The site on this bacterial acyl-CoA hydrolase poses a problem of mixed chemistry. Its strands and loops present aromatic and aliphatic side chains among charged ones, so a binder must cover nonpolar surface while leaving nearby charges with water or a partner.

The target sequence is: MTEVKGKTANESRVFKTSRVFPTDLNDHNTLFGGKILAEMDMVASISASRHSRKECVTASMDWVDFLHPVRSSDCVSYESFVIWTGRTSMEVFVKVVAEDLISGEKRIAATSFVTFVALSKENNPVPVPRVTCRTASYT

The starting design, a 92-residue minibinder, is: EIKSGKFKSKEELVKFLKKMYEKKLEKLKELREKIREVGEIKDGNVETPFGIRFKSLKELDEFLEDLEEDLKEYIENVPNLVYKIFKENGVI

Structure prediction before any mutation:
Amino acid sequence: MTEVKGKTANESRVFKTSRVFPTDLNDHNTLFGGKILAEMDMVASISASRHSRKECVTASMDWVDFLHPVRSSDCVSYESFVIWTGRTSMEVFVKVVAEDLISGEKRIAATSFVTFVALSKENNPVPVPRVTCRTASYT
Amino acid sequence: EIKSGKFKSKEELVKFLKKMYEKKLEKLKELREKIREVGEIKDGNVETPFGIRFKSLKELDEFLEDLEEDLKEYIENVPNLVYKIFKENGVI
């Protein structure tokens, strides 16, 4: 198998900031967890495609930790990047930060690890580049 | 100001990642076992719930075997790499 050129986690980084929309709030004026999950999957999928330059499918979304509520007064930011790879699979870390727009205080609202598989146009799994770090040497 | 309380040390991160991926490995083995139990379904393309197509259950099982080997390699070798990546990217 021909080895694919490695890529750093930064090359797959996605950052998205959005407002909290009234229609996405529950009865307690916090952002629905389901909306947060959907956005996490969306940004993570972009990281996976950025890394592999292929269409990708979500194979699992595991270890979602909801650490703090996101309220209507917050701005919400999603950050994702690929942290490891198998032959055709990628693990994407997602961090969600809520910022109180009035006080400027920020807190980590959620984290997750999402697994993606890269696909050919024929929907077959295909190899992906390995993840490297800036100082790592792979021989 | 962002305050992270999730991972206080490299050792805590490594322990978390190993536990997480060991659990993924267990789920994958269970899936493979279920696929082998179904293996008398008639020939034809097999499509997983997440849309990956295979020409046979054998091809699906081989793909899942590759994923198992990836997870084993991760458990053994990758937690230190992920620690470095998290440090470089402000997670820790």

All structures and binding outcomes here are computed rather than measured. Each round makes one swap in the baseline, the best binder so far.

## Round 1: p.Asn89Met

Binder Asn89, in helix 2, hydrogen-bonds to target Arg13 and rests against Phe81. With methionine here, the binder is predicted to bind more strongly than the baseline. Met89 gives up that hydrogen bond but keeps both neighbours and reaches target Ala9 and Asn10, probably because a longer, nonpolar chain covers this patch more fully. The swap is kept.

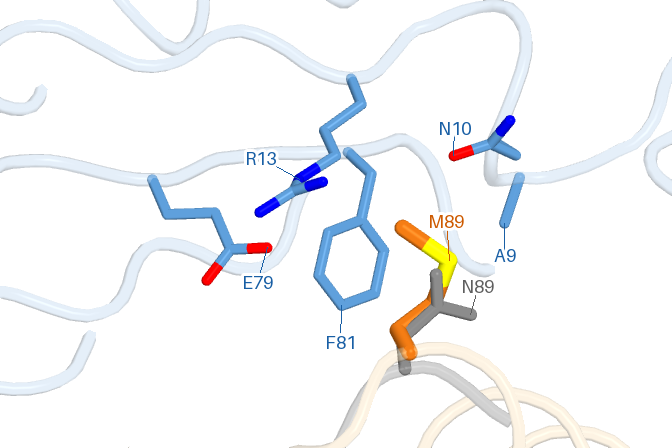
The p.Asn89Met swap, with the old side chain gray, the new one orange, and target residues including Ala9, Asn10, Arg13 and Phe81 blue. Each close-up shows one of several predicted models, with close polar atoms joined by dashes; a bond that most other predictions lack is treated as absent in the text.

## Round 2: p.Met20Lys

Binder Met20, in helix 1, lies against target Trp63 and Phe113. Computationally, the lysine variant binds comparably to the baseline, which stands. Lys20 touches both rings and adds a salt bridge to target Glu91, whose benefit may be offset by stripping water from the charges.

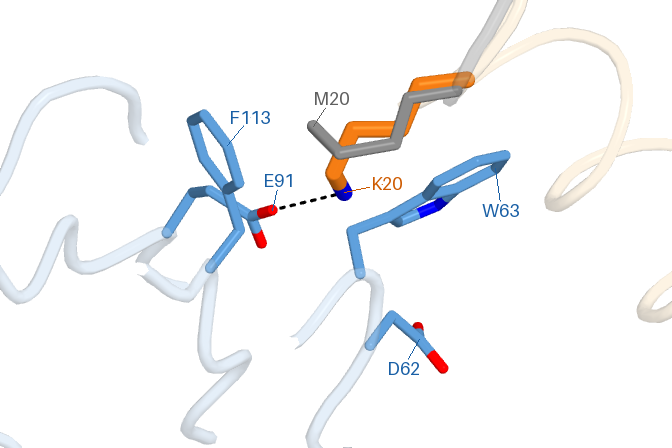
The p.Met20Lys swap beside target Trp63, Glu91 and Phe113.

## Round 3: p.Leu17Glu

Binder Leu17, in helix 1, contacts target Phe113. Versus the baseline, glutamate is predicted to bind equally well and is not adopted. The binder shifts, and its Glu17, Phe7 and Leu13 meet target Trp63, perhaps compensating for contacts lost at Phe113.

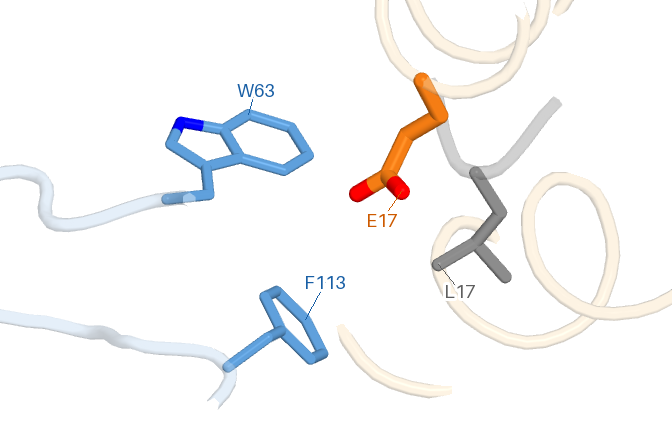
The p.Leu17Glu swap with target Trp63 and Phe113.

## Round 4: p.Lys24Arg

Binder Lys24, in helix 1, forms a salt bridge with target Glu91 and a hydrogen bond with Thr115. With arginine, modelled binding is about as strong as before, so lysine stays. Arg24 preserves both interactions, suggesting that either cation serves; an extra hydrogen bond to the target's Phe113 backbone brings no evident gain.

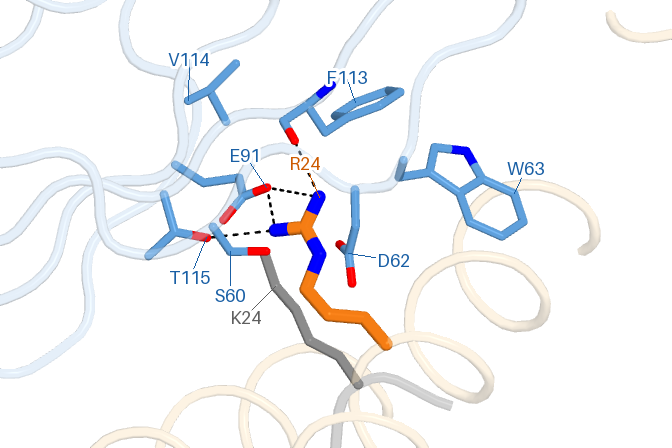
The p.Lys24Arg swap near target Glu91, Phe113 and Thr115.

## Round 5: p.Phe16Asn

Binder Phe16, in helix 1, leans on target Phe113. In the calculation, the asparagine variant binds much like the baseline and is set aside. Asn16 meets target Trp63, while binder Phe7 takes up contact with target Phe113, possibly standing in for the missing ring.

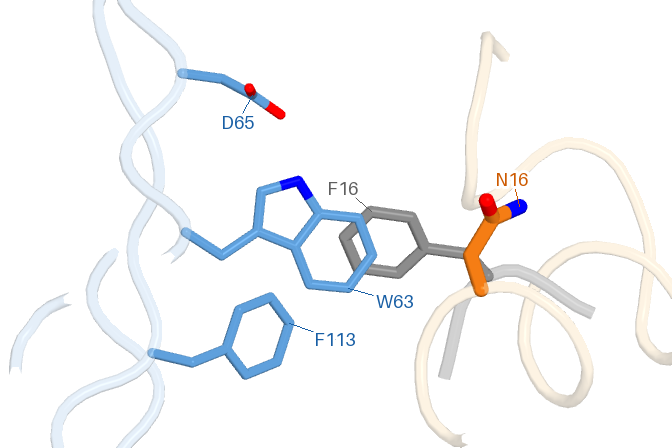
The p.Phe16Asn swap with target Trp63, Asp65 and Phe113.

## Round 6: p.Glu88Tyr

Binder Glu88, in helix 2, forms a salt bridge with target Arg134. Against the baseline, tyrosine is predicted to bind worse and is dropped. Tyr88 reaches target Ala9, Phe81 and the Asn10 backbone, but the binder moves and helix 2 loses contacts with target Phe81, Ile83 and Trp84. These losses and the broken ion pair probably outweigh the gains.

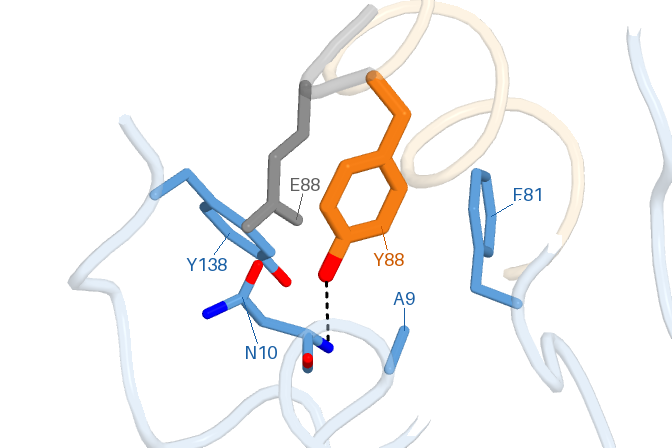
The p.Glu88Tyr swap near target Ala9, Asn10 and Phe81, with the old binder overlaid on the new pose.

## Round 7: p.Lys6Asn

Binder Lys6, in a loop, pairs with target Asp65 and hydrogen-bonds to Thr111. The asparagine variant is expected to bind as strongly as the baseline, which is retained. Asn6 only grazes target Asp65, suggesting that those polar links contribute little overall.

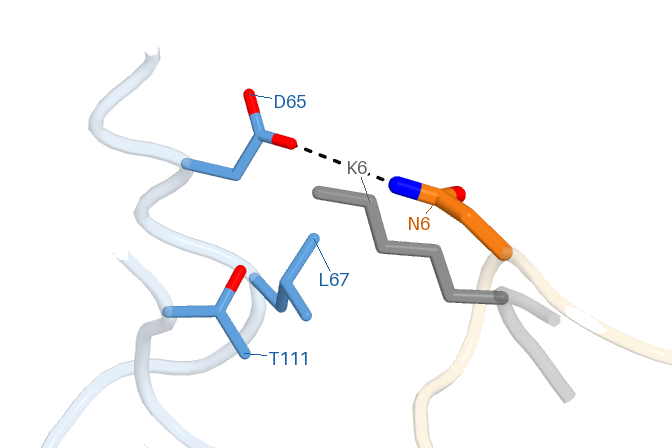
The p.Lys6Asn swap with target Asp65, Leu67 and Thr111.

## Round 8: p.Tyr74Leu

Binder Tyr74, in helix 2, sits against target Trp84. Computationally, the leucine variant compares favorably with the baseline and replaces it. Leu74 still touches target Trp84, but the binder resettles: its Asp70 also meets that ring, while its Lys24 loses the salt bridge to target Glu91. The smaller side chain may let the helix seat more comfortably.

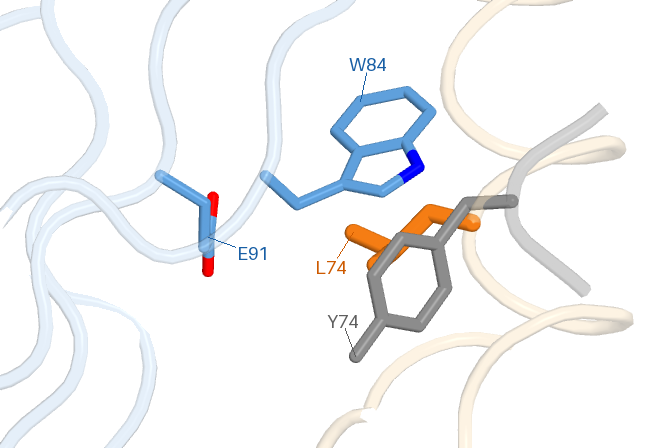
The p.Tyr74Leu swap beside target Trp84 and Glu91.

## Round 9: p.Lys27Arg

Binder Lys27, in helix 1, has no lasting contact with the target. Relative to the baseline, arginine binds equally well in the model and is not kept. It finds no stable partner either, which probably explains the indifference.

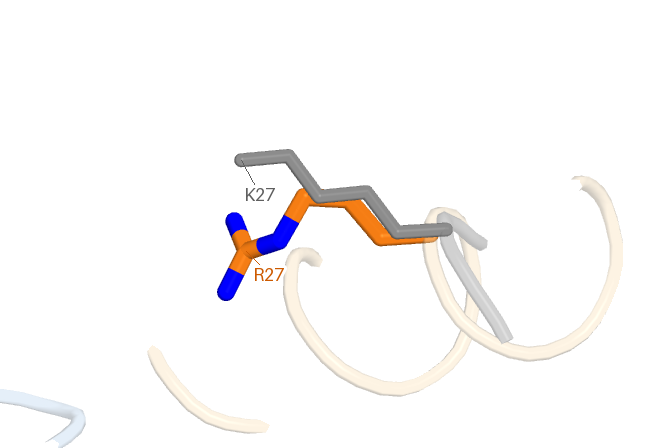
The p.Lys27Arg swap, with no target residue near enough to draw.

## Round 10: p.Met20Lys

In the current baseline, binder Met20 touches target Asp62 and Trp63. Tested in this setting, lysine is predicted to bind as strongly as methionine, which stays. Lys20 contacts only target Trp63, with no salt bridge; its hydrocarbon stem may substitute adequately for methionine.

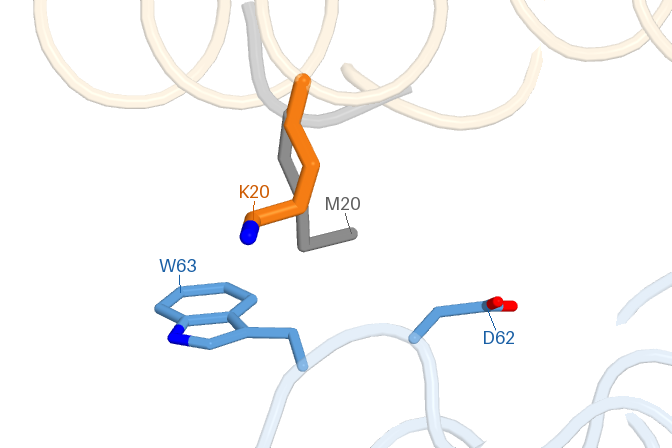
The p.Met20Lys swap with target Asp62 and Trp63.

## Round 11: p.Ile2Tyr

Binder Ile2, in the opening loop, nestles against target Val97, Lys106 and Ile108. The tyrosine variant has comparable computed binding, leaving the baseline unchanged. Tyr2 retains only target Ile108, while binder Leu17 gains target Trp63, possibly an even trade.

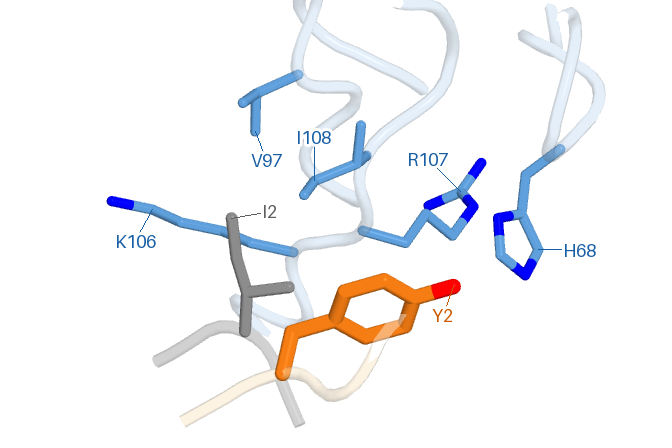
The p.Ile2Tyr swap near target Val97, Lys106 and Ile108.

## Round 12: p.Gly51Glu

Binder Gly51, in strand 2, just brushes target Asn123. Versus the baseline, glutamate is predicted to bind worse and is discarded. Glu51 scarcely reaches target Val57, and the contacts do not explain the decline. Glycine's backbone freedom may matter here.

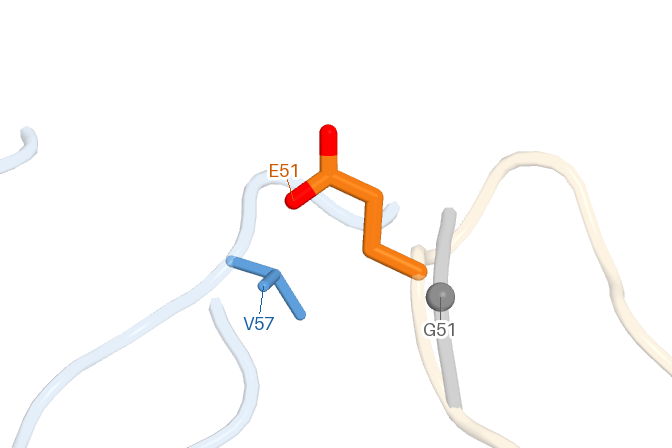
The p.Gly51Glu swap beside target Val57.

## Round 13: p.Glu1Val

Binder Glu1 makes only glancing contact with target Lys106. With valine, the binder is expected to bind as strongly as the baseline, which stands. Val1 merely skims target Trp63, so this terminus probably contributes little.

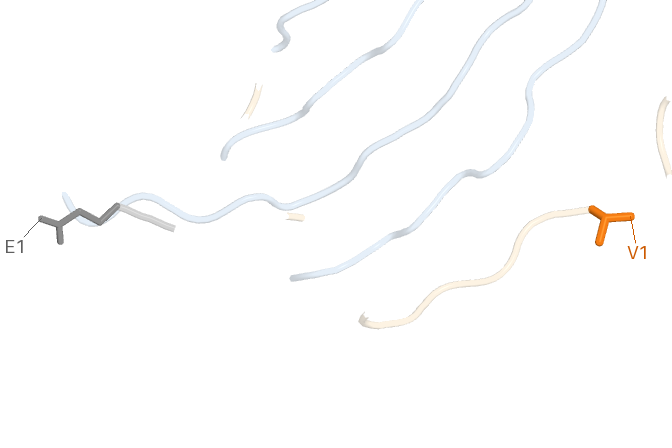
The p.Glu1Val swap, with the old binder overlaid on the new pose and no target residue near enough to draw.

## Round 14: p.Asp70Glu

Binder Asp70, in helix 2, touches target Trp84 and Gly86 and hydrogen-bonds to the Arg87 backbone. Computationally, glutamate compares unfavorably with the baseline, so aspartate stays. Glu70 keeps the hydrogen bond but lies against target Gly86 and Arg87, leaving Trp84. The extra methylene may spoil a close fit to this loop.

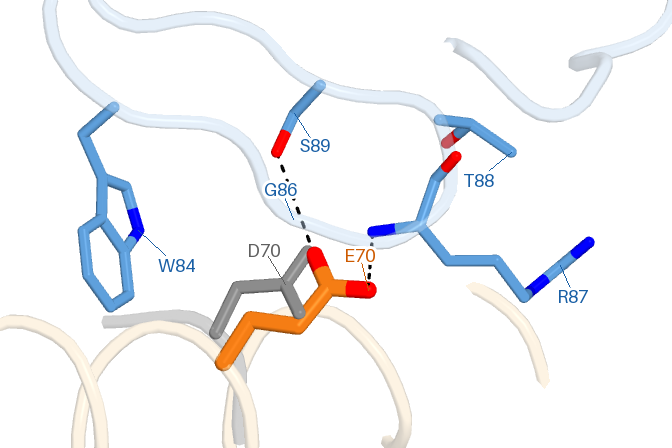
The p.Asp70Glu swap near target Trp84, Gly86 and Arg87.

## Round 15: p.Met20His

Binder Met20 still contacts target Asp62 and Trp63. Against the baseline, histidine is predicted to bind equally well and is not adopted. His20 retains only target Asp62, suggesting that contact with the tryptophan is dispensable here.

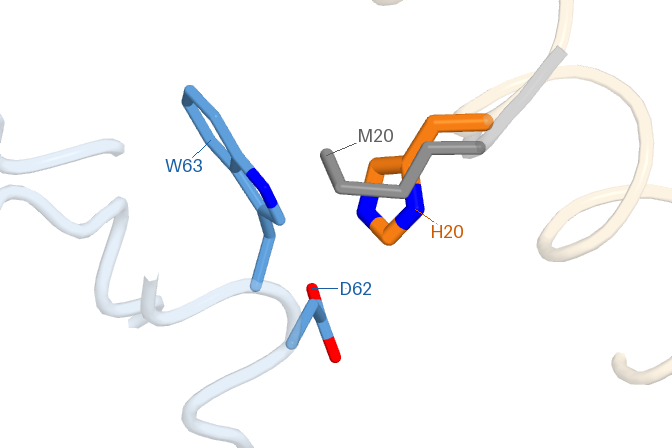
The p.Met20His swap with target Asp62 and Trp63.

## Round 16: p.Met20Ile

A branched side chain now replaces binder Met20 beside target Asp62 and Trp63. Modelled binding is as strong as in the baseline, which remains. Ile20 keeps only target Trp63; together with lysine and histidine, it points to a permissive position.

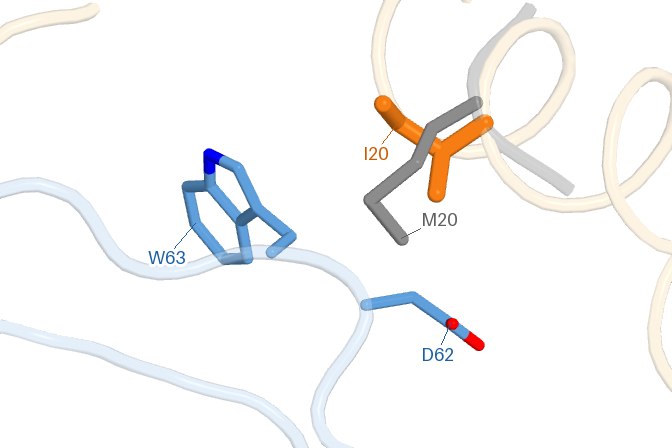
The p.Met20Ile swap with target Asp62 and Trp63.

## Round 17: p.Phe7Trp

Binder Phe7, in a loop, rests on target Trp63. The tryptophan variant is computed to bind comparably and is not carried forward. Trp7 instead meets target Phe93 and Thr111 and hydrogen-bonds to Asp65, apparently an exchange of similar worth.

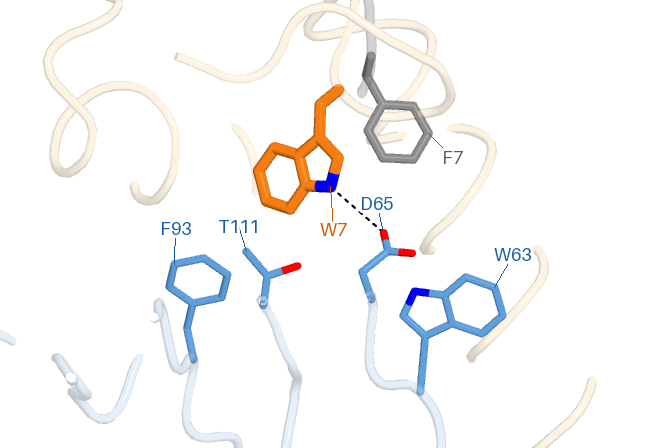
The p.Phe7Trp swap among target Trp63, Asp65, Phe93 and Thr111.

## Round 18: p.Val78Gly

Binder Val78, in helix 2, touches target Trp84 in the starting design but has no consistent partner in the baseline. Versus that baseline, glycine is predicted to bind better and is kept. Gly78 hardly meets target Trp84, yet the binder shifts: its Phe7 and Phe16 reach target Phe113, and its Ile2 reaches target Arg107, while its Lys6 and Asp70 lose some contacts. Glycine usually destabilizes helices, but removing bulk may allow a better overall fit.

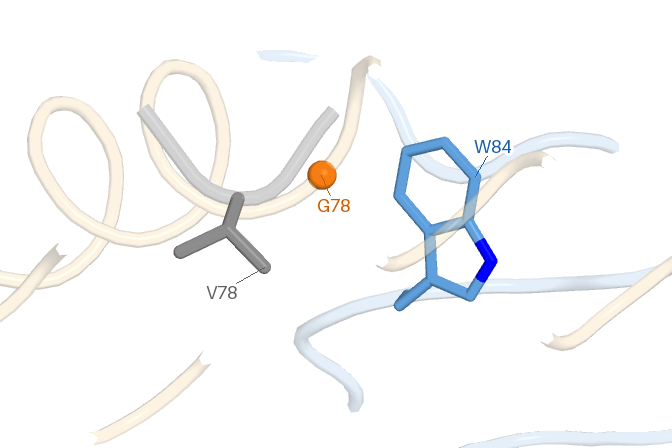
The p.Val78Gly swap beside target Trp84, with the old binder overlaid on the new pose.

## The resulting design

The best design carries p.Tyr74Leu/p.Val78Gly/p.Asn89Met. It is predicted to bind far better than the starting design, and its interface is modelled with confidence.

Its sequence is: EIKSGKFKSKEELVKFLKKMYEKKLEKLKELREKIREVGEIKDGNVETPFGIRFKSLKELDEFLEDLEEDLKELIENGPNLVYKIFKEMGVI

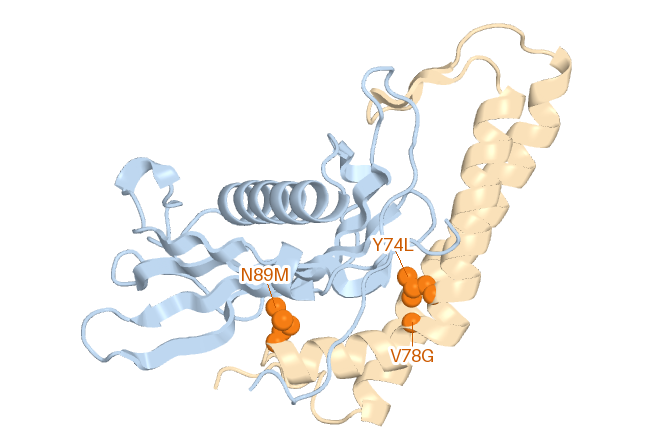
The whole final complex, with the target pale blue, the binder pale orange and the side chains that differ from the start as orange spheres.

## What the target wants

The predictions favor nonpolar coverage by helix 2, with restrained bulk near target Trp84: leucine at binder position 74 and glycine at 78. Further along, they favor a long, nonpolar side chain at 89, which joins binder Ile85 and Phe86 around target Phe81. Binder Phe50, Ile52 and Phe63 cover another nonpolar patch, including target Val57, Ala59 and Val117, although these three positions, like 85 and 86, are untested.

Among the binder's polar residues, the models favor a short acid at 70 against the target's Arg87 backbone and glutamate at 88 beside target Arg134, and they accept either lysine or arginine at 24, facing target Glu91. Binder positions 1, 2, 6, 7, 16, 17, 20 and 27 tolerate the swaps tried, and an added hydrogen bond or salt bridge need not improve predicted binding. The predictions argue against lengthening the acid at 70, placing tyrosine at 88, or replacing the glycine at 51 with glutamate.